# Mutations in a nanobody designed against a histidine kinase domain protein

The target was a signal transduction histidine kinase dimerisation/phosphoacceptor domain-containing protein from unclassified Acidobacteriota.

Target sequence, possibly a single domain: MKPSKQIVKNTLAEERSEQPEDPVRQLCHEISGPLTSILVHCDLLLENASAPDARQRLVAIQGEALRISRSLRAASQN

Starting nanobody, numbered sequentially like the target: QVQLQESGGGLVMTGGSLRLSCAVSGRTDDLLHMAWFRQAPGKEREFVSGMRAFSGSTYSADSVKDRFTISRDKTKNTVYLQMNSLKPEDTAVYYCAADDKPSPYPRTKPEDYDYWGQGTQVTVSS

Every structure and change in binding described here was computed, and none was measured.

1. We began with three mutations in the binder: Arg27Val and His33Tyr in CDR1, and Tyr105Met in CDR3. Arg27 had sat near the target's Arg70 and Arg73, His33 had made no lasting contact, and Tyr105 had rested against target Arg55. All told, this variant was predicted to bind more strongly, and it became the parent, the design on which further mutations were made. Val27 packed against target Arg73, while Tyr33 and Met105 only grazed target Gln62 and Arg55, respectively. Binder Pro102 gained target Gln62 and Leu66, and binder Leu32 let go of Gln62. Relief of charge repulsion may have helped, but this design alone could not apportion the credit.

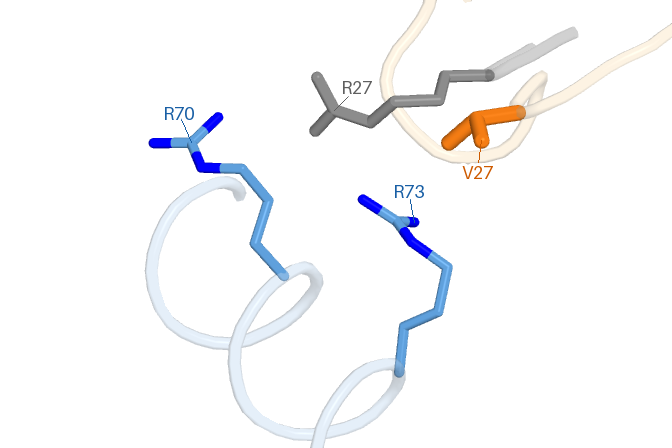
Arg27Val beside target Arg70 and Arg73, with the old side chain gray, the new one orange and target residues blue. Dashes in these pictures mark polar contacts in a single prediction; the text goes by what most predictions agree on, which may be fewer bonds.

2. Next came Phe54Ile, in CDR2. The phenylalanine had lain against the target's helical residues Thr36, Leu39 and Val40, with a backbone hydrogen bond to Asp43. With this mutation, predicted binding went down sharply, and we kept the parent. The complex could not be modelled reliably, so there were no new contacts to read. A smaller, branched side chain plausibly could not cover this largely nonpolar patch as the flat ring had.

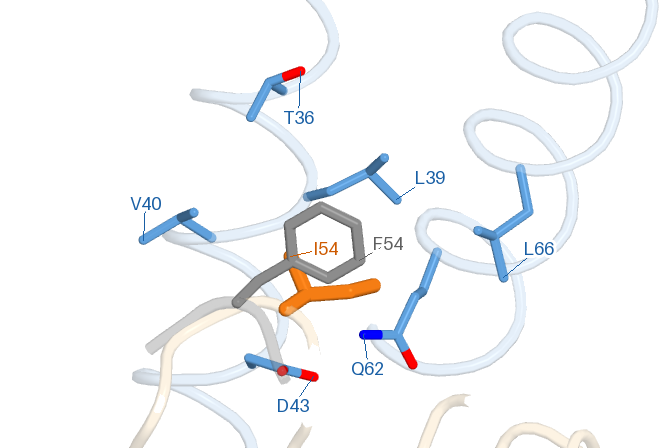
Phe54Ile with target Thr36, Leu39, Val40, Asp43, Gln62 and Leu66.

3. Val27Arg restored the starting residue where valine had packed against target Arg73. This variant probably bound worse, according to the prediction, and was set aside. Arg27 again brought a positive charge close to Arg73, and binder Pro102 lost target Leu66. Because the reversal came alone, it suggested that valine had contributed to the first gain, likely by replacing repulsion with packing.

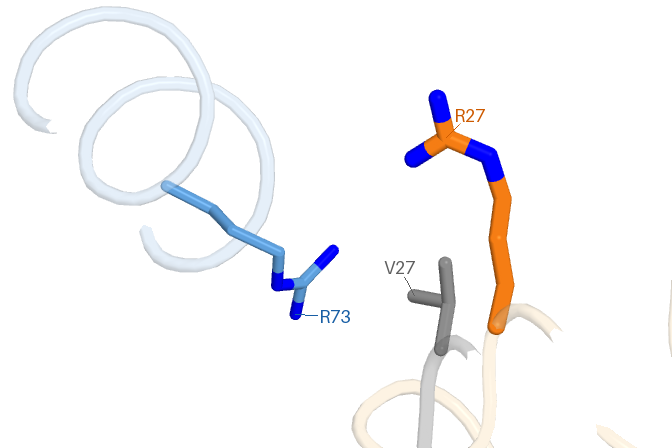
Val27Arg beside target Arg73.

4. Ser57Gly removed a CDR2 side chain that had touched target Glu47 and hydrogen-bonded to it. All told, the Ser57Gly variant was predicted to bind more strongly, and it became the new parent. Gly57 scarcely reached Glu47, so the contacts did not explain the gain. Perhaps glycine eased crowding or suited the loop's backbone; an exposed hydrogen bond can be worth little when water offers a substitute.

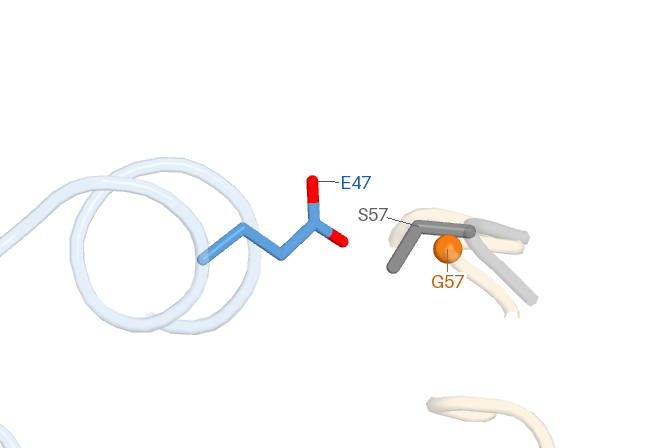
Ser57Gly beside target Glu47.

5. This design combined Phe54Leu, Ser103Leu and Pro104Arg. Phe54 had covered target Thr36, Leu39 and Val40; in CDR3, Ser103 had brushed target Leu46, Val59 and Gln62, and Pro104 had leaned on Val59. When all three were made, predicted binding fell steeply, and the parent stayed. No dependable binding arrangement emerged. Losing the aromatic ring, adding bulk or loosening CDR3 could each have been responsible.

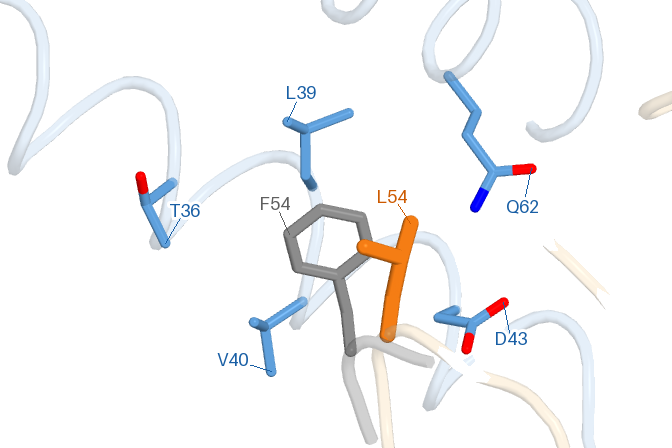
Phe54Leu with target Thr36, Leu39, Val40, Asp43 and Gln62.

6. Pro102Ile changed the CDR3 residue that had nestled against target Val59, Gln62 and Leu66. The variant was expected to bind far worse and was dropped. Ile102 kept Val59 and Leu66 but lost Gln62. Binder Phe54 traded target Thr36 for Leu66, and binder Asp29 replaced Val27 in packing against target Arg73. With contacts changing in all three loops, we could infer that proline's rigid ring had helped seat the whole nanobody.

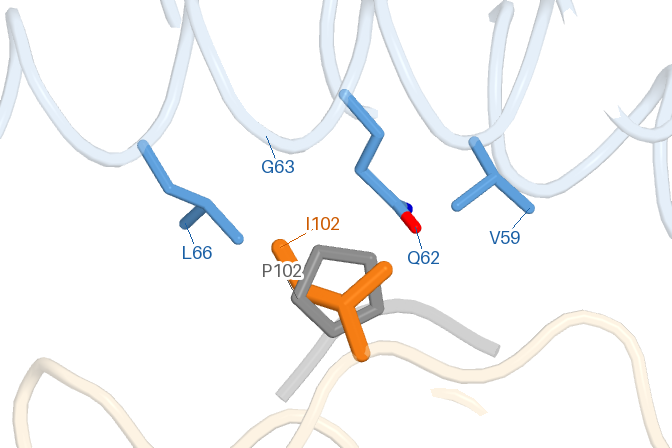
Pro102Ile with target Val59, Gln62, Gly63 and Leu66.

7. Val27Arg, Gly57Arg and Met105Tyr came together. Val27 had rested on target Arg73, while Gly57 and Met105 had lightly touched target Glu47 and Arg55, respectively. All told, the variant was computed to bind much more weakly, leaving the parent in place. Arg27 had no stable partner, Arg57 lay against Glu47, and Tyr105 only skimmed Arg55. Target Gln62 passed from binder Pro102 to Leu32. Val27Arg had already been unfavorable alone, but need not have accounted for the whole loss.

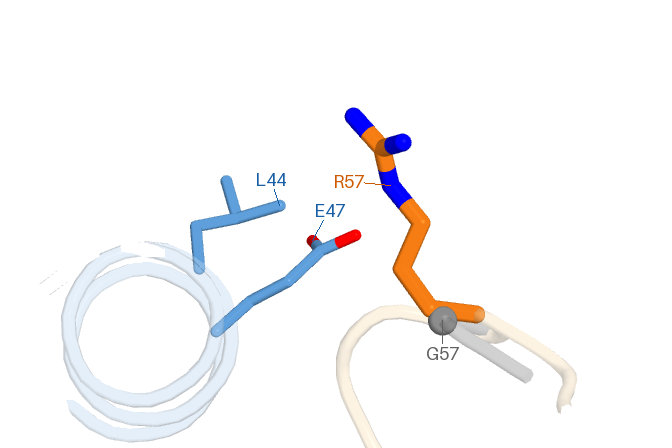
Gly57Arg beside target Leu44 and Glu47.

8. Gly57Arg then appeared alone, at the glycine that had just reached target Glu47. With this one mutation, predicted binding went down a long way, and the parent was retained. Arg57 packed against Glu47, and binder Arg52 gained a salt bridge to target Asp43. Those attractive-looking contacts did not explain the loss. The position seemingly needed glycine's small size or backbone freedom more than a complementary charge.

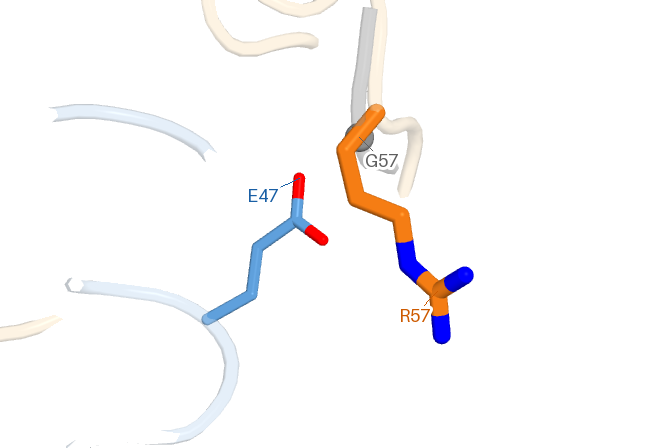
Gly57Arg beside target Glu47.

9. The next design carried Arg52Ile, Phe54Ile and Ser103Leu. Arg52, in CDR2, had stretched across target Asp43, Leu46 and Glu47. Phe54 had covered the patch around target Leu39, and Ser103 had made only glancing contacts. This variant probably bound far worse, by the calculation, and was not kept. It had no trustworthy placement on the target. Phe54Ile had done as much alone, so the effects of its companions remained hidden.

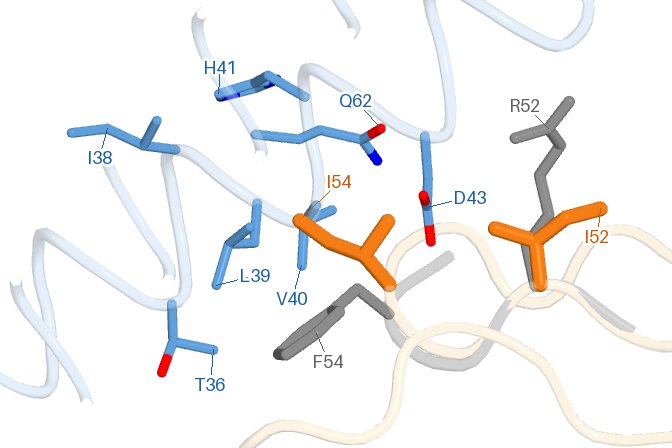
Phe54Ile and Arg52Ile, laid onto the parent's pose, with target residues including Thr36, Leu39, Val40 and Asp43.

10. Phe54Trp put a larger aromatic group where phenylalanine had met target Thr36, Leu39 and Val40. All told, the tryptophan variant was predicted to bind much more weakly, and the parent stood. Its position on the target was too uncertain to assign contacts. Being aromatic was apparently not enough, and the double ring may have been too large for the site.

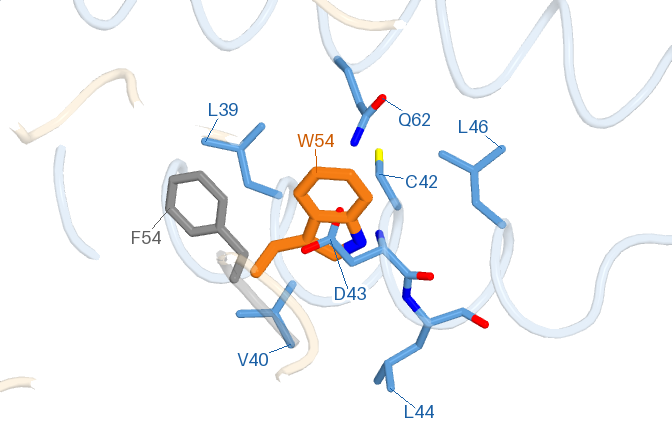
Phe54Trp, laid onto the parent's pose, with target residues including Leu39, Val40, Asp43 and Gln62.

11. Val27Thr exchanged a methyl group for a hydroxyl on the side chain that had lain against target Arg73. With this mutation, predicted binding stayed about where it was, so the parent kept valine. Thr27 preserved the Arg73 contact, and binder Met105 settled against target Arg55. A compact, uncharged side chain seemed to suffice here, whether or not it was somewhat polar.

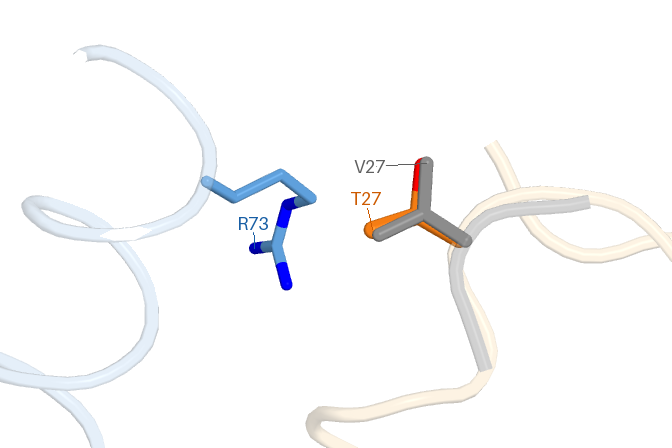
Val27Thr beside target Arg73.

12. Phe54Leu, now alone, replaced the ring that had spanned target Thr36, Leu39 and Val40. The variant was expected to bind far worse and was discarded. Leu54 kept Leu39, Val40 and the backbone hydrogen bond to target Asp43, and packed against Asp43 too, but lost Thr36. Binder Val27 and Pro102 lost target Arg73 and Gln62, respectively, while binder Asp29 gained packing with Arg73, and Pro104 and Met105 with target Arg55. Leucine was suitably nonpolar but presumably lacked phenylalanine's reach and flat face.

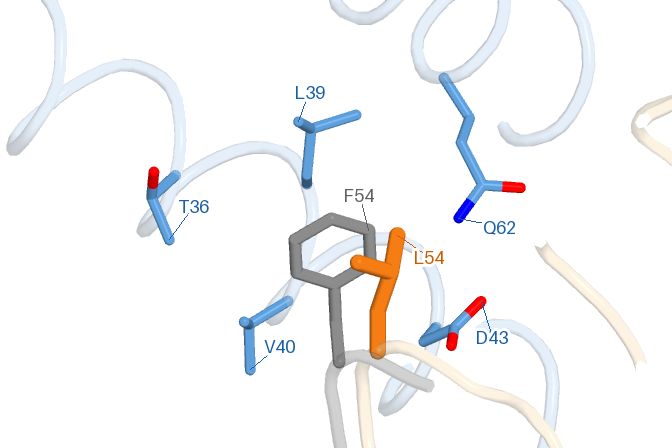
Phe54Leu with target Thr36, Leu39, Val40, Asp43 and Gln62.

13. Arg52Val shortened and neutralized the side chain that had run along target Asp43, Leu46 and Glu47. All told, this variant was computed to bind much more weakly, and we stayed with the parent. No credible complex was found. Valine likely lacked both the length to reach Leu46 and the positive charge that suited the two acidic residues.

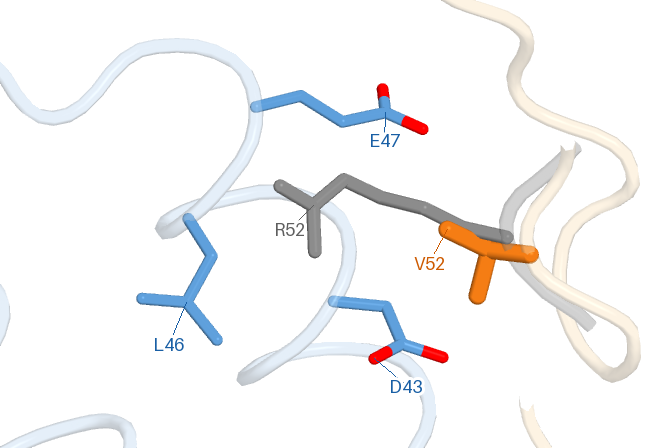
Arg52Val with target Asp43, Leu46 and Glu47.

14. Leu32Tyr, Phe54Tyr and Ser55Asn were made together. Leu32, in CDR1, had touched target Leu66, and Phe54 had occupied its usual patch. Ser55 had packed against target Asp43 and Leu44, with a backbone hydrogen bond to Asp43 and another hydrogen bond to Glu47. With these mutations, predicted binding dropped greatly, and the parent remained. The modelling gave no convincing complex. All three side chains had grown, so crowding was plausible, but none could be singled out.

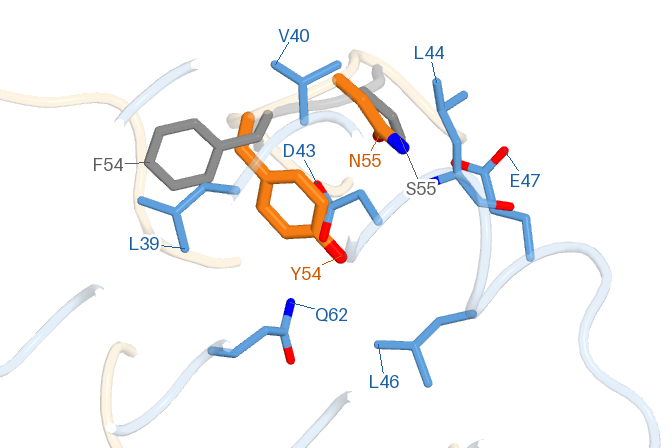
Phe54Tyr and Ser55Asn, laid onto the parent's pose, with target residues including Leu39, Val40, Asp43, Leu44 and Glu47.

15. Arg52Lys swapped one positive side chain for another, where arginine had contacted target Asp43, Leu46 and Glu47. The lysine variant probably bound worse, as modelled, and was not carried forward. Lys52 held both acidic residues but lost Leu46. The setback was smaller than with valine, suggesting that charge and length did part of the job and arginine's broader tip added to the fit.

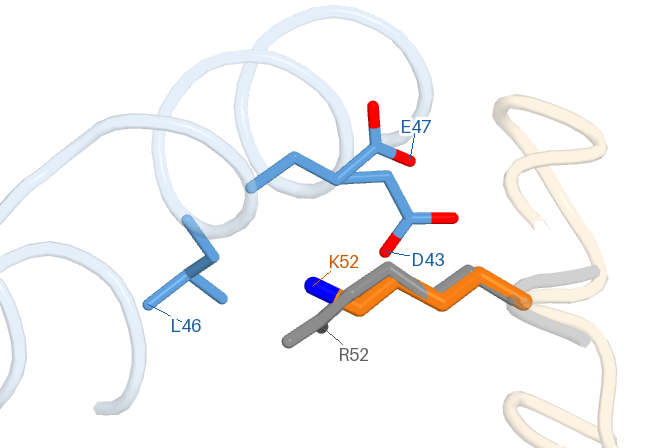
Arg52Lys with target Asp43, Leu46 and Glu47.

16. Pro102Leu, Ser103Thr and Pro104Thr rewrote a stretch of CDR3. Both prolines had pressed against target Val59, Pro102 also against Gln62 and Leu66, while Ser103 had hardly touched the surface. All told, the variant was predicted to bind much more weakly, and the parent was kept. Leu102 exchanged target Leu66 for Gly63, Thr103 grazed Val59, and Thr104 added packing and a backbone hydrogen bond with target Arg55. Among other shifts, binder Val27, Arg52 and Phe54 lost target Arg73, Leu46 and Thr36, respectively. Removing both prolines may have unsettled the wider interface.

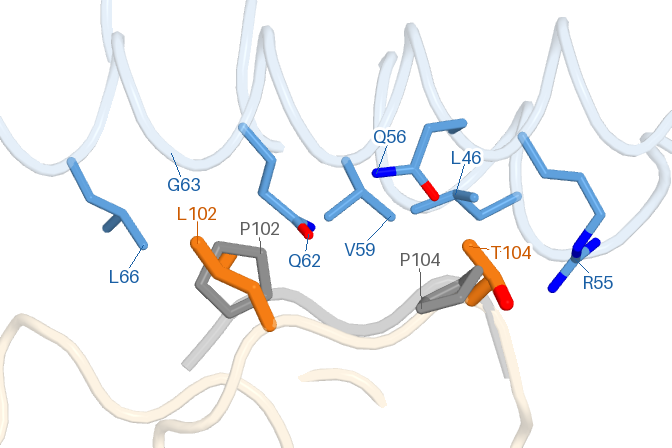
Pro102Leu and Pro104Thr with target residues including Arg55, Val59, Gln62, Gly63 and Leu66.

17. This design joined Leu31Pro, Pro104Asp and Met105Phe. Leu31, in CDR1, had had no regular partner, Pro104 had sat on target Val59, and Met105 had brushed target Arg55. With these three, predicted binding went down markedly, and the parent was unchanged. Asp104 kept Val59 and formed a salt bridge with Arg55, while Pro31 and Phe105 made no persistent contact. Binder Val27 lost target Arg73, and binder Pro102 lost Val59. Altered loop shapes may have outweighed the new charge pair, though no mutation was isolated.

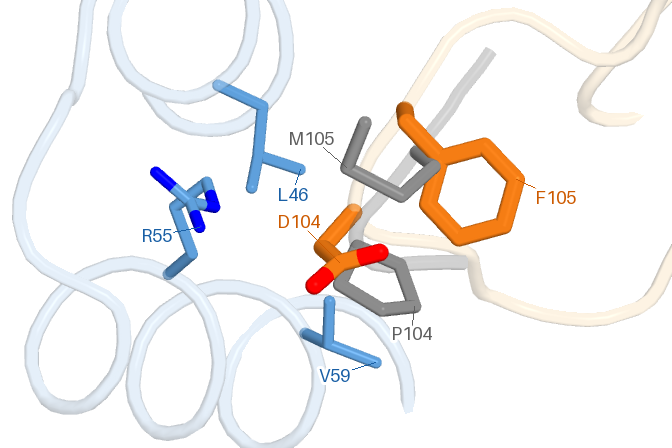
Pro104Asp and Met105Phe with target Leu46, Arg55 and Val59.

The best design overall was the fourth, carrying Arg27Val, His33Tyr, Ser57Gly and Tyr105Met. It was predicted to bind better than the starting nanobody, with moderate confidence in its modelled interface.

Final sequence: QVQLQESGGGLVMTGGSLRLSCAVSGVTDDLLYMAWFRQAPGKEREFVSGMRAFSGGTYSADSVKDRFTISRDKTKNTVYLQMNSLKPEDTAVYYCAADDKPSPMPRTKPEDYDYWGQGTQVTVSS

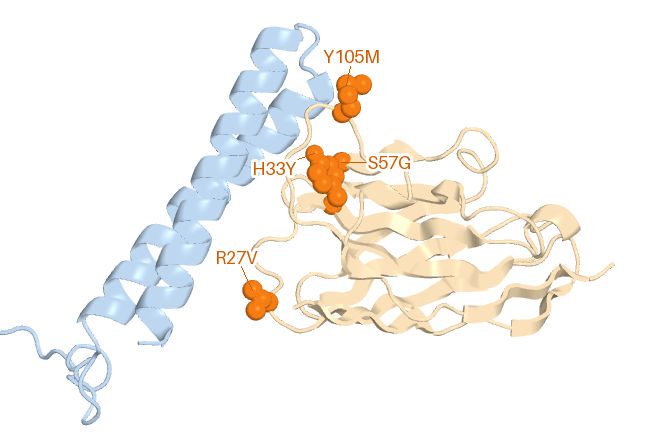
The whole final complex, with the target pale blue, the binder pale orange and side chains that differ from the start as orange spheres.

So what did this helical surface want? The predictions favored a CDR2 with Phe54 on target Thr36, Leu39 and Val40, and Arg52 across target Asp43, Leu46 and Glu47. In CDR3 they favored Pro102 against target Val59, Gln62 and Leu66. They preferred glycine at binder position 57, and a compact neutral residue, valine or threonine, at 27. Binder Leu32, Ser55 and Pro104 also made contacts but were never changed alone, and the salt bridges from binder Asp29 to target Arg73 and from binder Asp30 to target Arg70 and Arg73 went untested.

The predictions argued against arginine at binder positions 27 and 57, isoleucine, leucine or tryptophan at 54, valine or even lysine at 52, and isoleucine at 102. Above all, they favored preserving the close fit of CDR2 and CDR3, since a new salt bridge or hydrogen bond was no guarantee of better predicted binding.